# Design review: a minibinder against peptidylprolyl isomerase

The target is a peptidylprolyl isomerase.

Target sequence: MKILAPLLAAAVSFSHLASATGLEIDYLTPAIECSRKTKKGDNIEVHYRGTLQETGKEFDSSYSRGNPLPFQLGAGRVIKGWDEGLVDMCIGEKRRLTIPPDMGYGERAVGPIPGNSVLVFETELMGIKGVKKDEL

Starting binder sequence: YAIFYALLWKQQLLVERFLREGDDAEETIREMRRIKEEAERMAEEEGMPEKFRRWAEEMFEDLVRIVRENAQ

Computed backbone of the complex, before any changes:
Amino acid sequence: MKILAPLLAAAVSFSHLASATGLEIDYLTPAIECSRKTKKGDNIEVHYRGTLQETGKEFDSSYSRGNPLPFQLGAGRVIKGWDEGLVDMCIGEKRRLTIPPDMGYGERAVGPIPGNSVLVFETELMGIKGVKKDEL
Amino acid sequence: YAIFYALLWKQQLLVERFLREGDDAEETIREMRRIKEEAERMAEEEGMPEKFRRWAEEMFEDLVRIVRENAQ
Repeated sequence: MKILAPLLAAAVSFSHLASATGLEIDYLTPAIECSRKTKKGDNIEVHYRGTLQETGKEFDSSYSRGNPLPFQLGAGRVIKGWDEGLVDMCIGEKRRLTIPPDMGYGERAVGPIPGNSVLVFETELMGIKGVKKDEL
Repeated sequence: YAIFYALLWKQQLLVERFLREGDDAEETIREMRRIKEEAERMAEEEGMPEKFRRWAEEMFEDLVRIVRENAQ
């Protein structure tokens, strides 16, 4: 009979490594055809809500402050999970990003966010600078 | 406050690179200071609660101590 503890430890180690390198993207809106999708270098505006996967507790939201967050995509202005997970996105599209700690805020606590947190962000692309809604 | 939190996290990345790859300690600290100052400017310009500026300073001081304790 195999010892359950060694098998569980091996599975956890493998899952941890996959989680450490794995960004999970769930597409929350139906497929949208658009002529302009985000790419690295774009200045975009996103609404978001961030929760800790372990507890479900919300730690941040742009909706509660009333304005989407502007930033340059792919420039390291935000965590890796965002810079990688928000490319190729149409205006109006929503995605849920499940972000392992090494693509999020890392091993140390950052404000209200505990170290080694898996983060769940629901994101909504509100705009791309220089792109008008009617030019889509 | 996603960008503010990301700035604090970038300092951790610099310390990890320093420890792993043996980067120059004072150059690492200078880069960390630039990031901390950006976070402090953001907190001031956006009227963020005072605790955010204290978090930025405390995290910088803790990480600088780690870099110096591990430098030759």

No binding was measured; every structure and outcome here is a computed prediction.

## 1. Y1R

The first candidate replaces the binder's N-terminal Y1 with arginine. Y1 rests against target R65, and its backbone hydrogen-bonds to target Y48 and D60. When Y1R is modeled, the complex is destabilized, so the starting design remains the parent sequence. R1 loses those contacts and sits close to R65, which suggests repulsion between like charges.

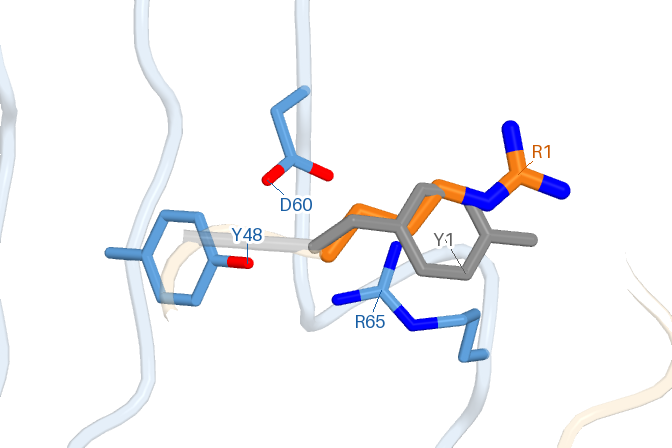
Y1R with target Y48, D60 and R65, showing the old side chain in gray, the new one in orange and target residues in blue. Throughout, dashed lines are the polar contacts of just the one model drawn; the description keeps to bonds found in a majority of the models.

## 2. A6L and I66V

Binder A6, in helix 1, lies against target V78, while I66, in helix 3, only grazes target R108. Together, A6L and I66V push predicted binding downward. Both new residues keep the same partners, so the contacts do not explain the loss, and neither replacement can be singled out.

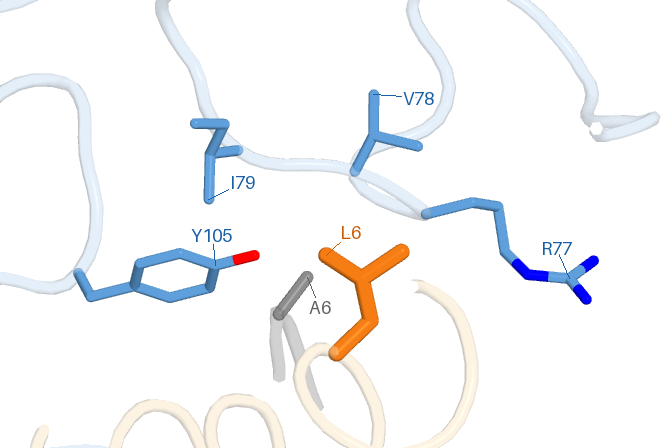
A6L with target R77, V78, I79 and Y105.

## 3. L63R

Binder L63, in helix 3, leans on target R108. In the L63R variant, the predicted interaction is weakened. R63 leaves R108 and merely brushes target A109, probably because a positive side chain is a poor neighbor for another arginine.

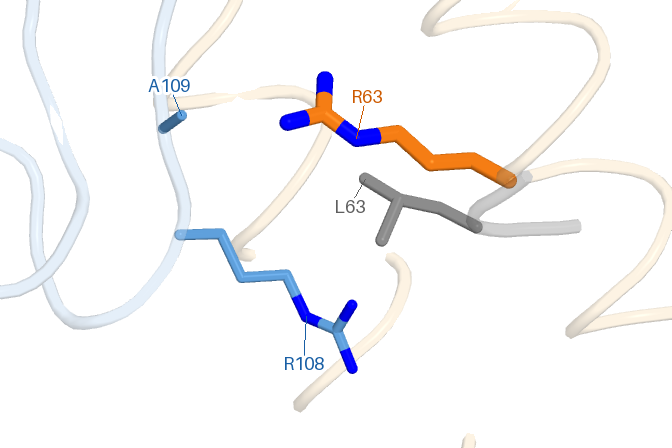
L63R with target R108 and A109.

## 4. Y1H

Histidine now replaces binder Y1, which contacts target Y48, D60 and R65. When Y1H is modeled, the complex is stabilized, and this candidate becomes the parent sequence. H1 keeps the backbone bonds and the packing, and adds a hydrogen bond to R65. A compact, largely neutral ring that can accept such a bond seems to suit this positive neighbor.

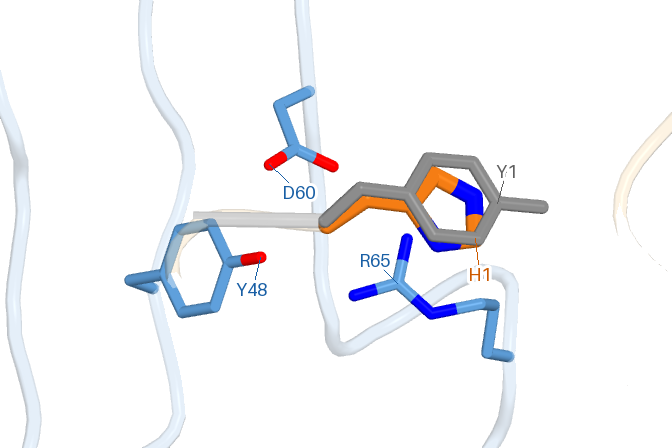
Y1H with target Y48, D60 and R65.

## 5. A39L and M59E

Binder A39, in helix 2, has no lasting contact with the target, whereas M59, in helix 3, sits against target V110. The pair A39L and M59E pushes computed binding downward. L39 stays off the interface, E59 forms a salt bridge with target R108, and binder Q12 gains a hydrogen bond to the target's A109 backbone. These polar gains may not repay the lost hydrophobic contact, though A39L could also contribute.

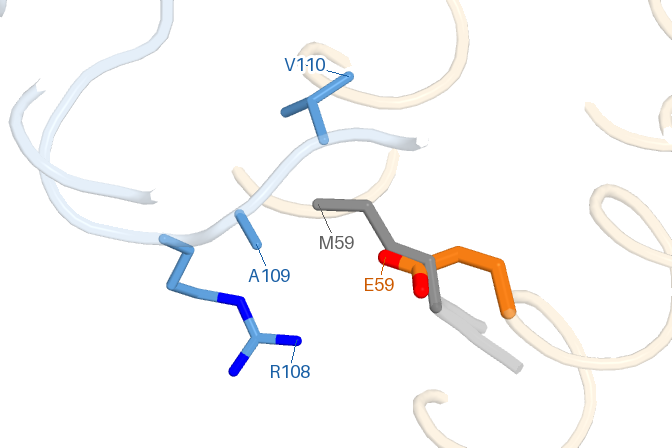
M59E with target R108, A109 and V110.

## 6. W55S and I66E

In the binder's helix 3, W55 covers target G111 and P112, and I66 skims target R108. In the variant with W55S and I66E, the predicted interaction is greatly weakened. S55 makes no stable target contact, while E66 forms a salt bridge with R108. Losing the broad ring over the glycine and proline is a plausible cause, but the two effects are not separated.

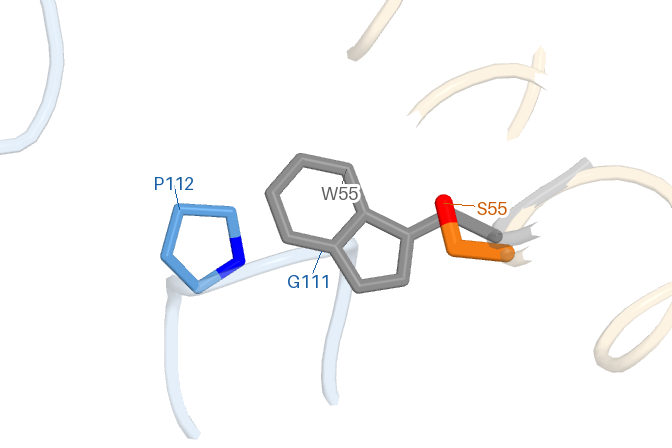
W55S with target G111 and P112.

## 7. M59E

This candidate changes only binder M59, the neighbor of target V110. When M59E is modeled alone, the complex is destabilized, so the replacement is unfavorable even without A39L. E59 only grazes target R108 and A109, with no salt bridge this time. The likely cost is trading nonpolar packing on V110 for a poorly paired charge.

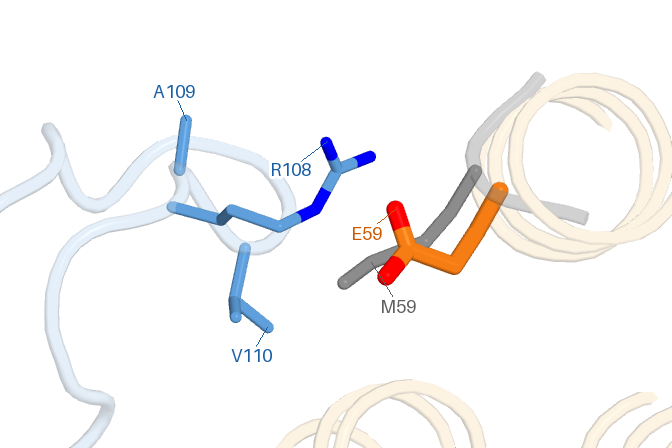
M59E with target R108, A109 and V110.

## 8. W9H

In the parent sequence, binder W9 in helix 1 rests on target Y105. Basically, W9H pushes predicted binding upward, and it is carried forward with Y1H. H9 still lies against Y105 and hydrogen-bonds to the backbone of target G104 and Y105. A smaller polar side chain appears to match this loop well enough to offset the loss of binder K10's bond to the target's G76 backbone.

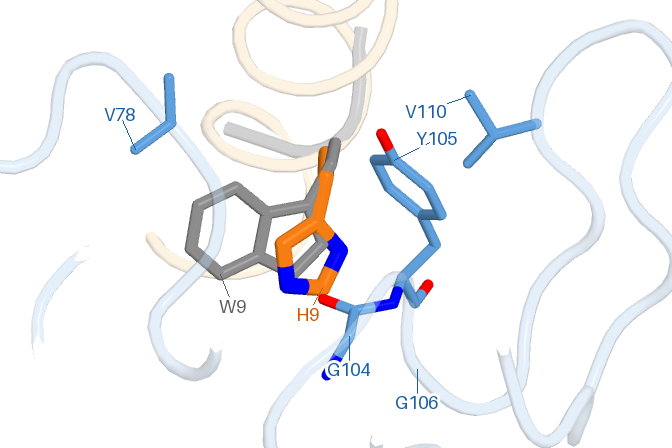
W9H with target G104, Y105 and G106.

## 9. Q12R

Binder Q12, in helix 1, is at this stage only lightly in touch with the target loop from Y105 to R108. In the Q12R variant, the modeled interaction is sharply weakened. R12 bonds to the Y105 backbone and lies along R108, but binder A2 loses its packing on target W82, and binder L63 loses R108. Accommodating a long, positive side chain here may shift the binder off its other supports.

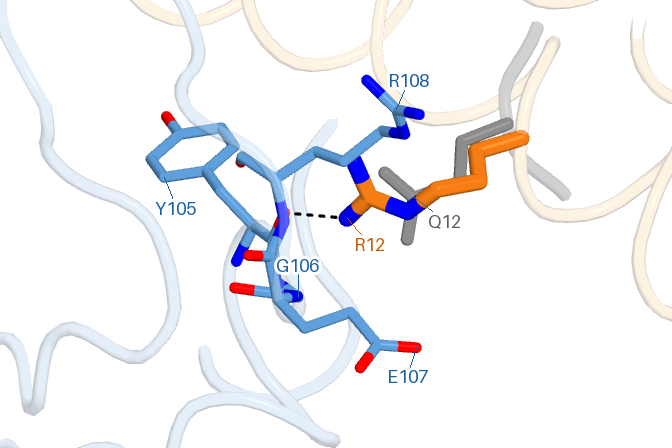
Q12R with target Y105, G106, E107 and R108.

## 10. W55S and M59Y

Binder W55 lies over target G111 and P112, and binder M59 now touches both target R108 and V110. When W55S and M59Y are modeled together, the complex is destabilized. Y59 keeps the methionine's partners, while S55 loses hold of the target. This again points toward the missing tryptophan, although W55S is never tested alone.

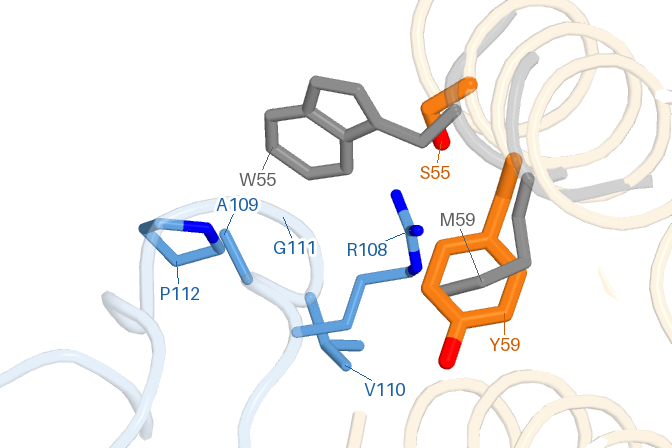
M59Y and W55S with target R108, V110, G111 and P112.

## 11. Y5M and L63W

Binder Y5, in helix 1, nestles among target D60, Y105, V110, P112 and I113, and binder L63 meets target R108. Combined, Y5M and L63W push predicted binding steeply downward. The binder can no longer be placed reliably, so its new contacts are unknown. Removing a well-enclosed ring, adding bulk beside R108, or both could be responsible.

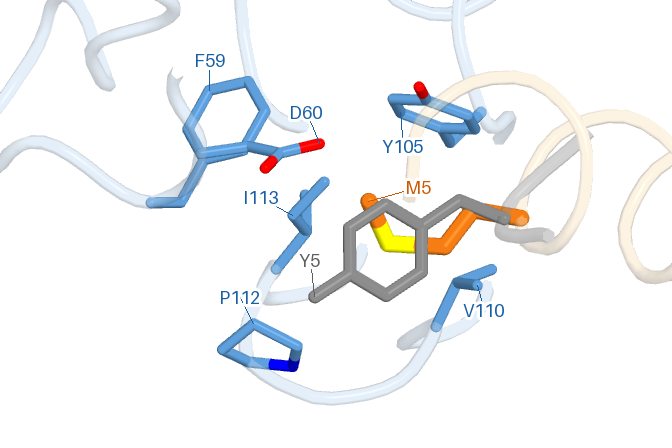
Y5M with target D60, Y105, V110, P112 and I113.

## 12. I3L

Binder I3, early in helix 1, contacts target L69. In the I3L variant, the predicted interaction is roughly preserved, and the parent sequence keeps I3. L3 retains L69 and also reaches target R77, with no clear benefit. Either branched hydrophobic side chain seems adequate.

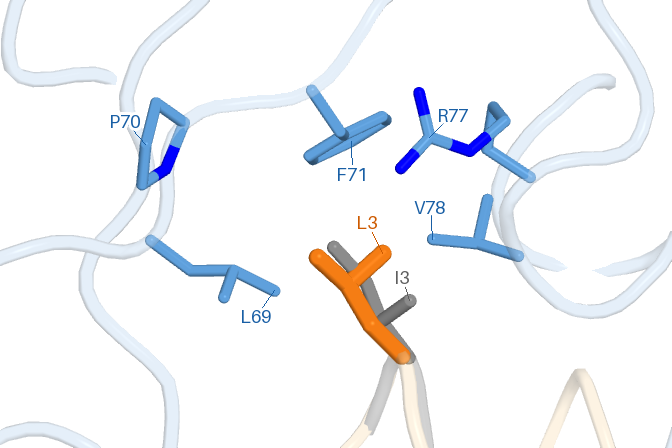
I3L with target L69, P70, F71, R77 and V78.

## 13. A6N and H9R

Binder A6 touches target V78, while binder H9 rests on target Y105 and bonds to the G104 and Y105 backbone. When A6N and H9R are modeled together, the complex is stabilized, and both enter the parent sequence. N6 hydrogen-bonds to the backbone of target G76 and R77 and fits against R77, V78 and I79. R9 keeps the G104 bond and extends along target Y105 and G106. The asparagine amide plausibly secures a loop that alanine only touches, but the gain belongs to the pair.

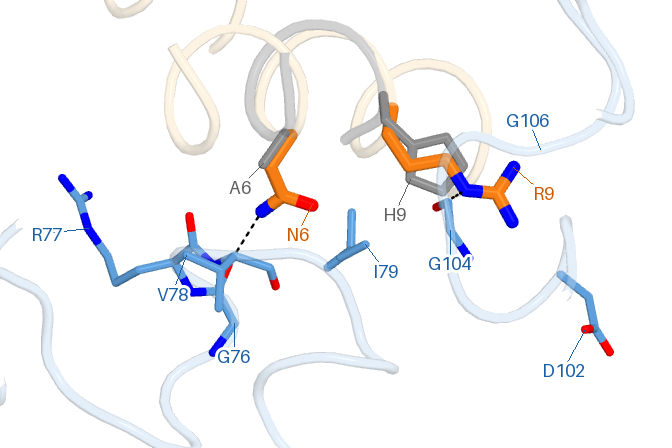
A6N and H9R with target G76, R77, V78, I79, G104 and G106.

## 14. R9V

Binder R9 bonds to the target's G104 backbone and lies along Y105 and G106. Basically, R9V pushes expected binding downward. V9 retains only Y105, although binder N6 gains a bond to the target's I79 backbone. Valine is short and has no side-chain hydrogen-bond donor, which probably accounts for the loss.

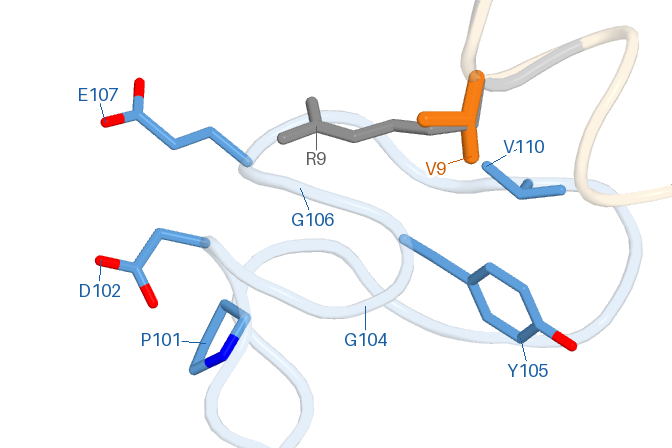
R9V with target G104, Y105 and G106.

## 15. R9M

Methionine next replaces binder R9 beside target G104, Y105 and G106. In the R9M variant, the computed interaction is weakened. M9 keeps just the Y105 contact. Binder N6 loses target I79, and binder Q12 moves its hydrogen bond from the backbone of target Y105 to that of R108. Length alone seems insufficient, and both nonpolar replacements suggest that the G104 bond matters.

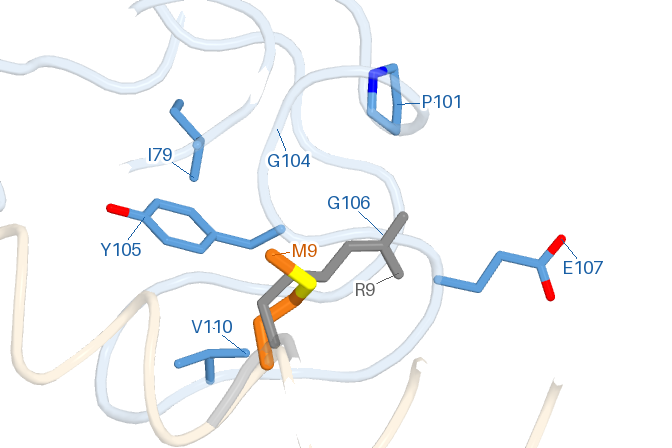
R9M with target I79, G104, Y105 and G106.

## 16. N6G

Binder N6 engages the target loop from G76 to I79 through hydrogen bonds and packing. When N6G is modeled, the complex is destabilized. G6 gives up that loop and only brushes target Y105, while binder Q12 exchanges its packing on target R108 for a bond to that residue's backbone. The asparagine side chain appears to contribute in its own right, though glycine may also loosen helix 1.

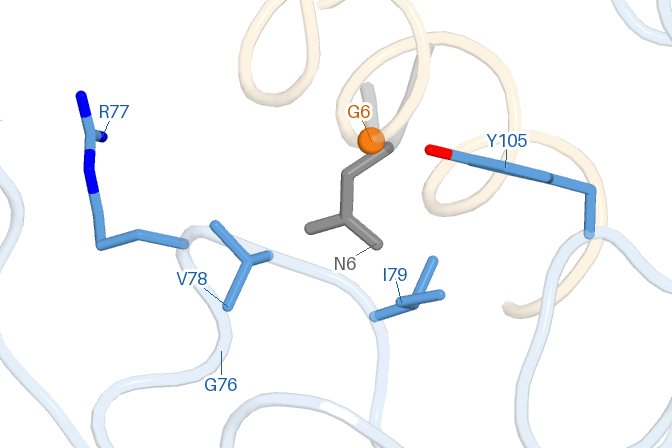
N6G with target G76, R77, V78, I79 and Y105.

## The resulting design

The best design is candidate 13, which differs from the start by Y1H, A6N and W9R, the last reached by way of histidine. Its predicted binding is far better than that of the starting design, and its interface is modeled with confidence.

Final binder sequence: HAIFYNLLRKQQLLVERFLREGDDAEETIREMRRIKEEAERMAEEEGMPEKFRRWAEEMFEDLVRIVRENAQ

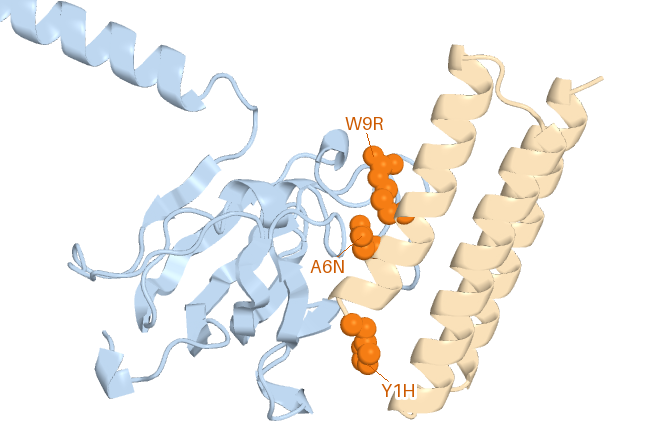
The whole final complex, with the target in pale blue, the binder in pale orange and side chains that differ from the start as orange spheres.

## What this target wants from a binder

The predictions favor an interface led by the binder's N-terminus and helix 1. The backbone of positions 1 and 2 bonds to target Y48 and D60, with binder A2 against target W82. Histidine is the preferred residue tried at position 1, although its hydrogen bond to target R65 is absent from the final model. Position 3 accepts isoleucine or leucine.

Binder positions 6 and 9 fare best with side chains that donate hydrogen bonds to the target's loop backbone: asparagine at 6 for G76 and R77, and arginine or histidine at 9 for G104. Those two options at 9 are never compared in isolation.

The models also favor keeping the aromatic binder residues Y5 and W55 around target P112, on evidence from paired replacements only, and the nonpolar M59 and L63 against target V110 and R108. They disfavor arginine at binder positions 1, 12 and 63, near target R65 or R108, as well as glycine at 6, valine or methionine at 9, and glutamate at 59. No candidate that gives up nonpolar packing while gaining a salt bridge to target R108 is predicted to come out ahead.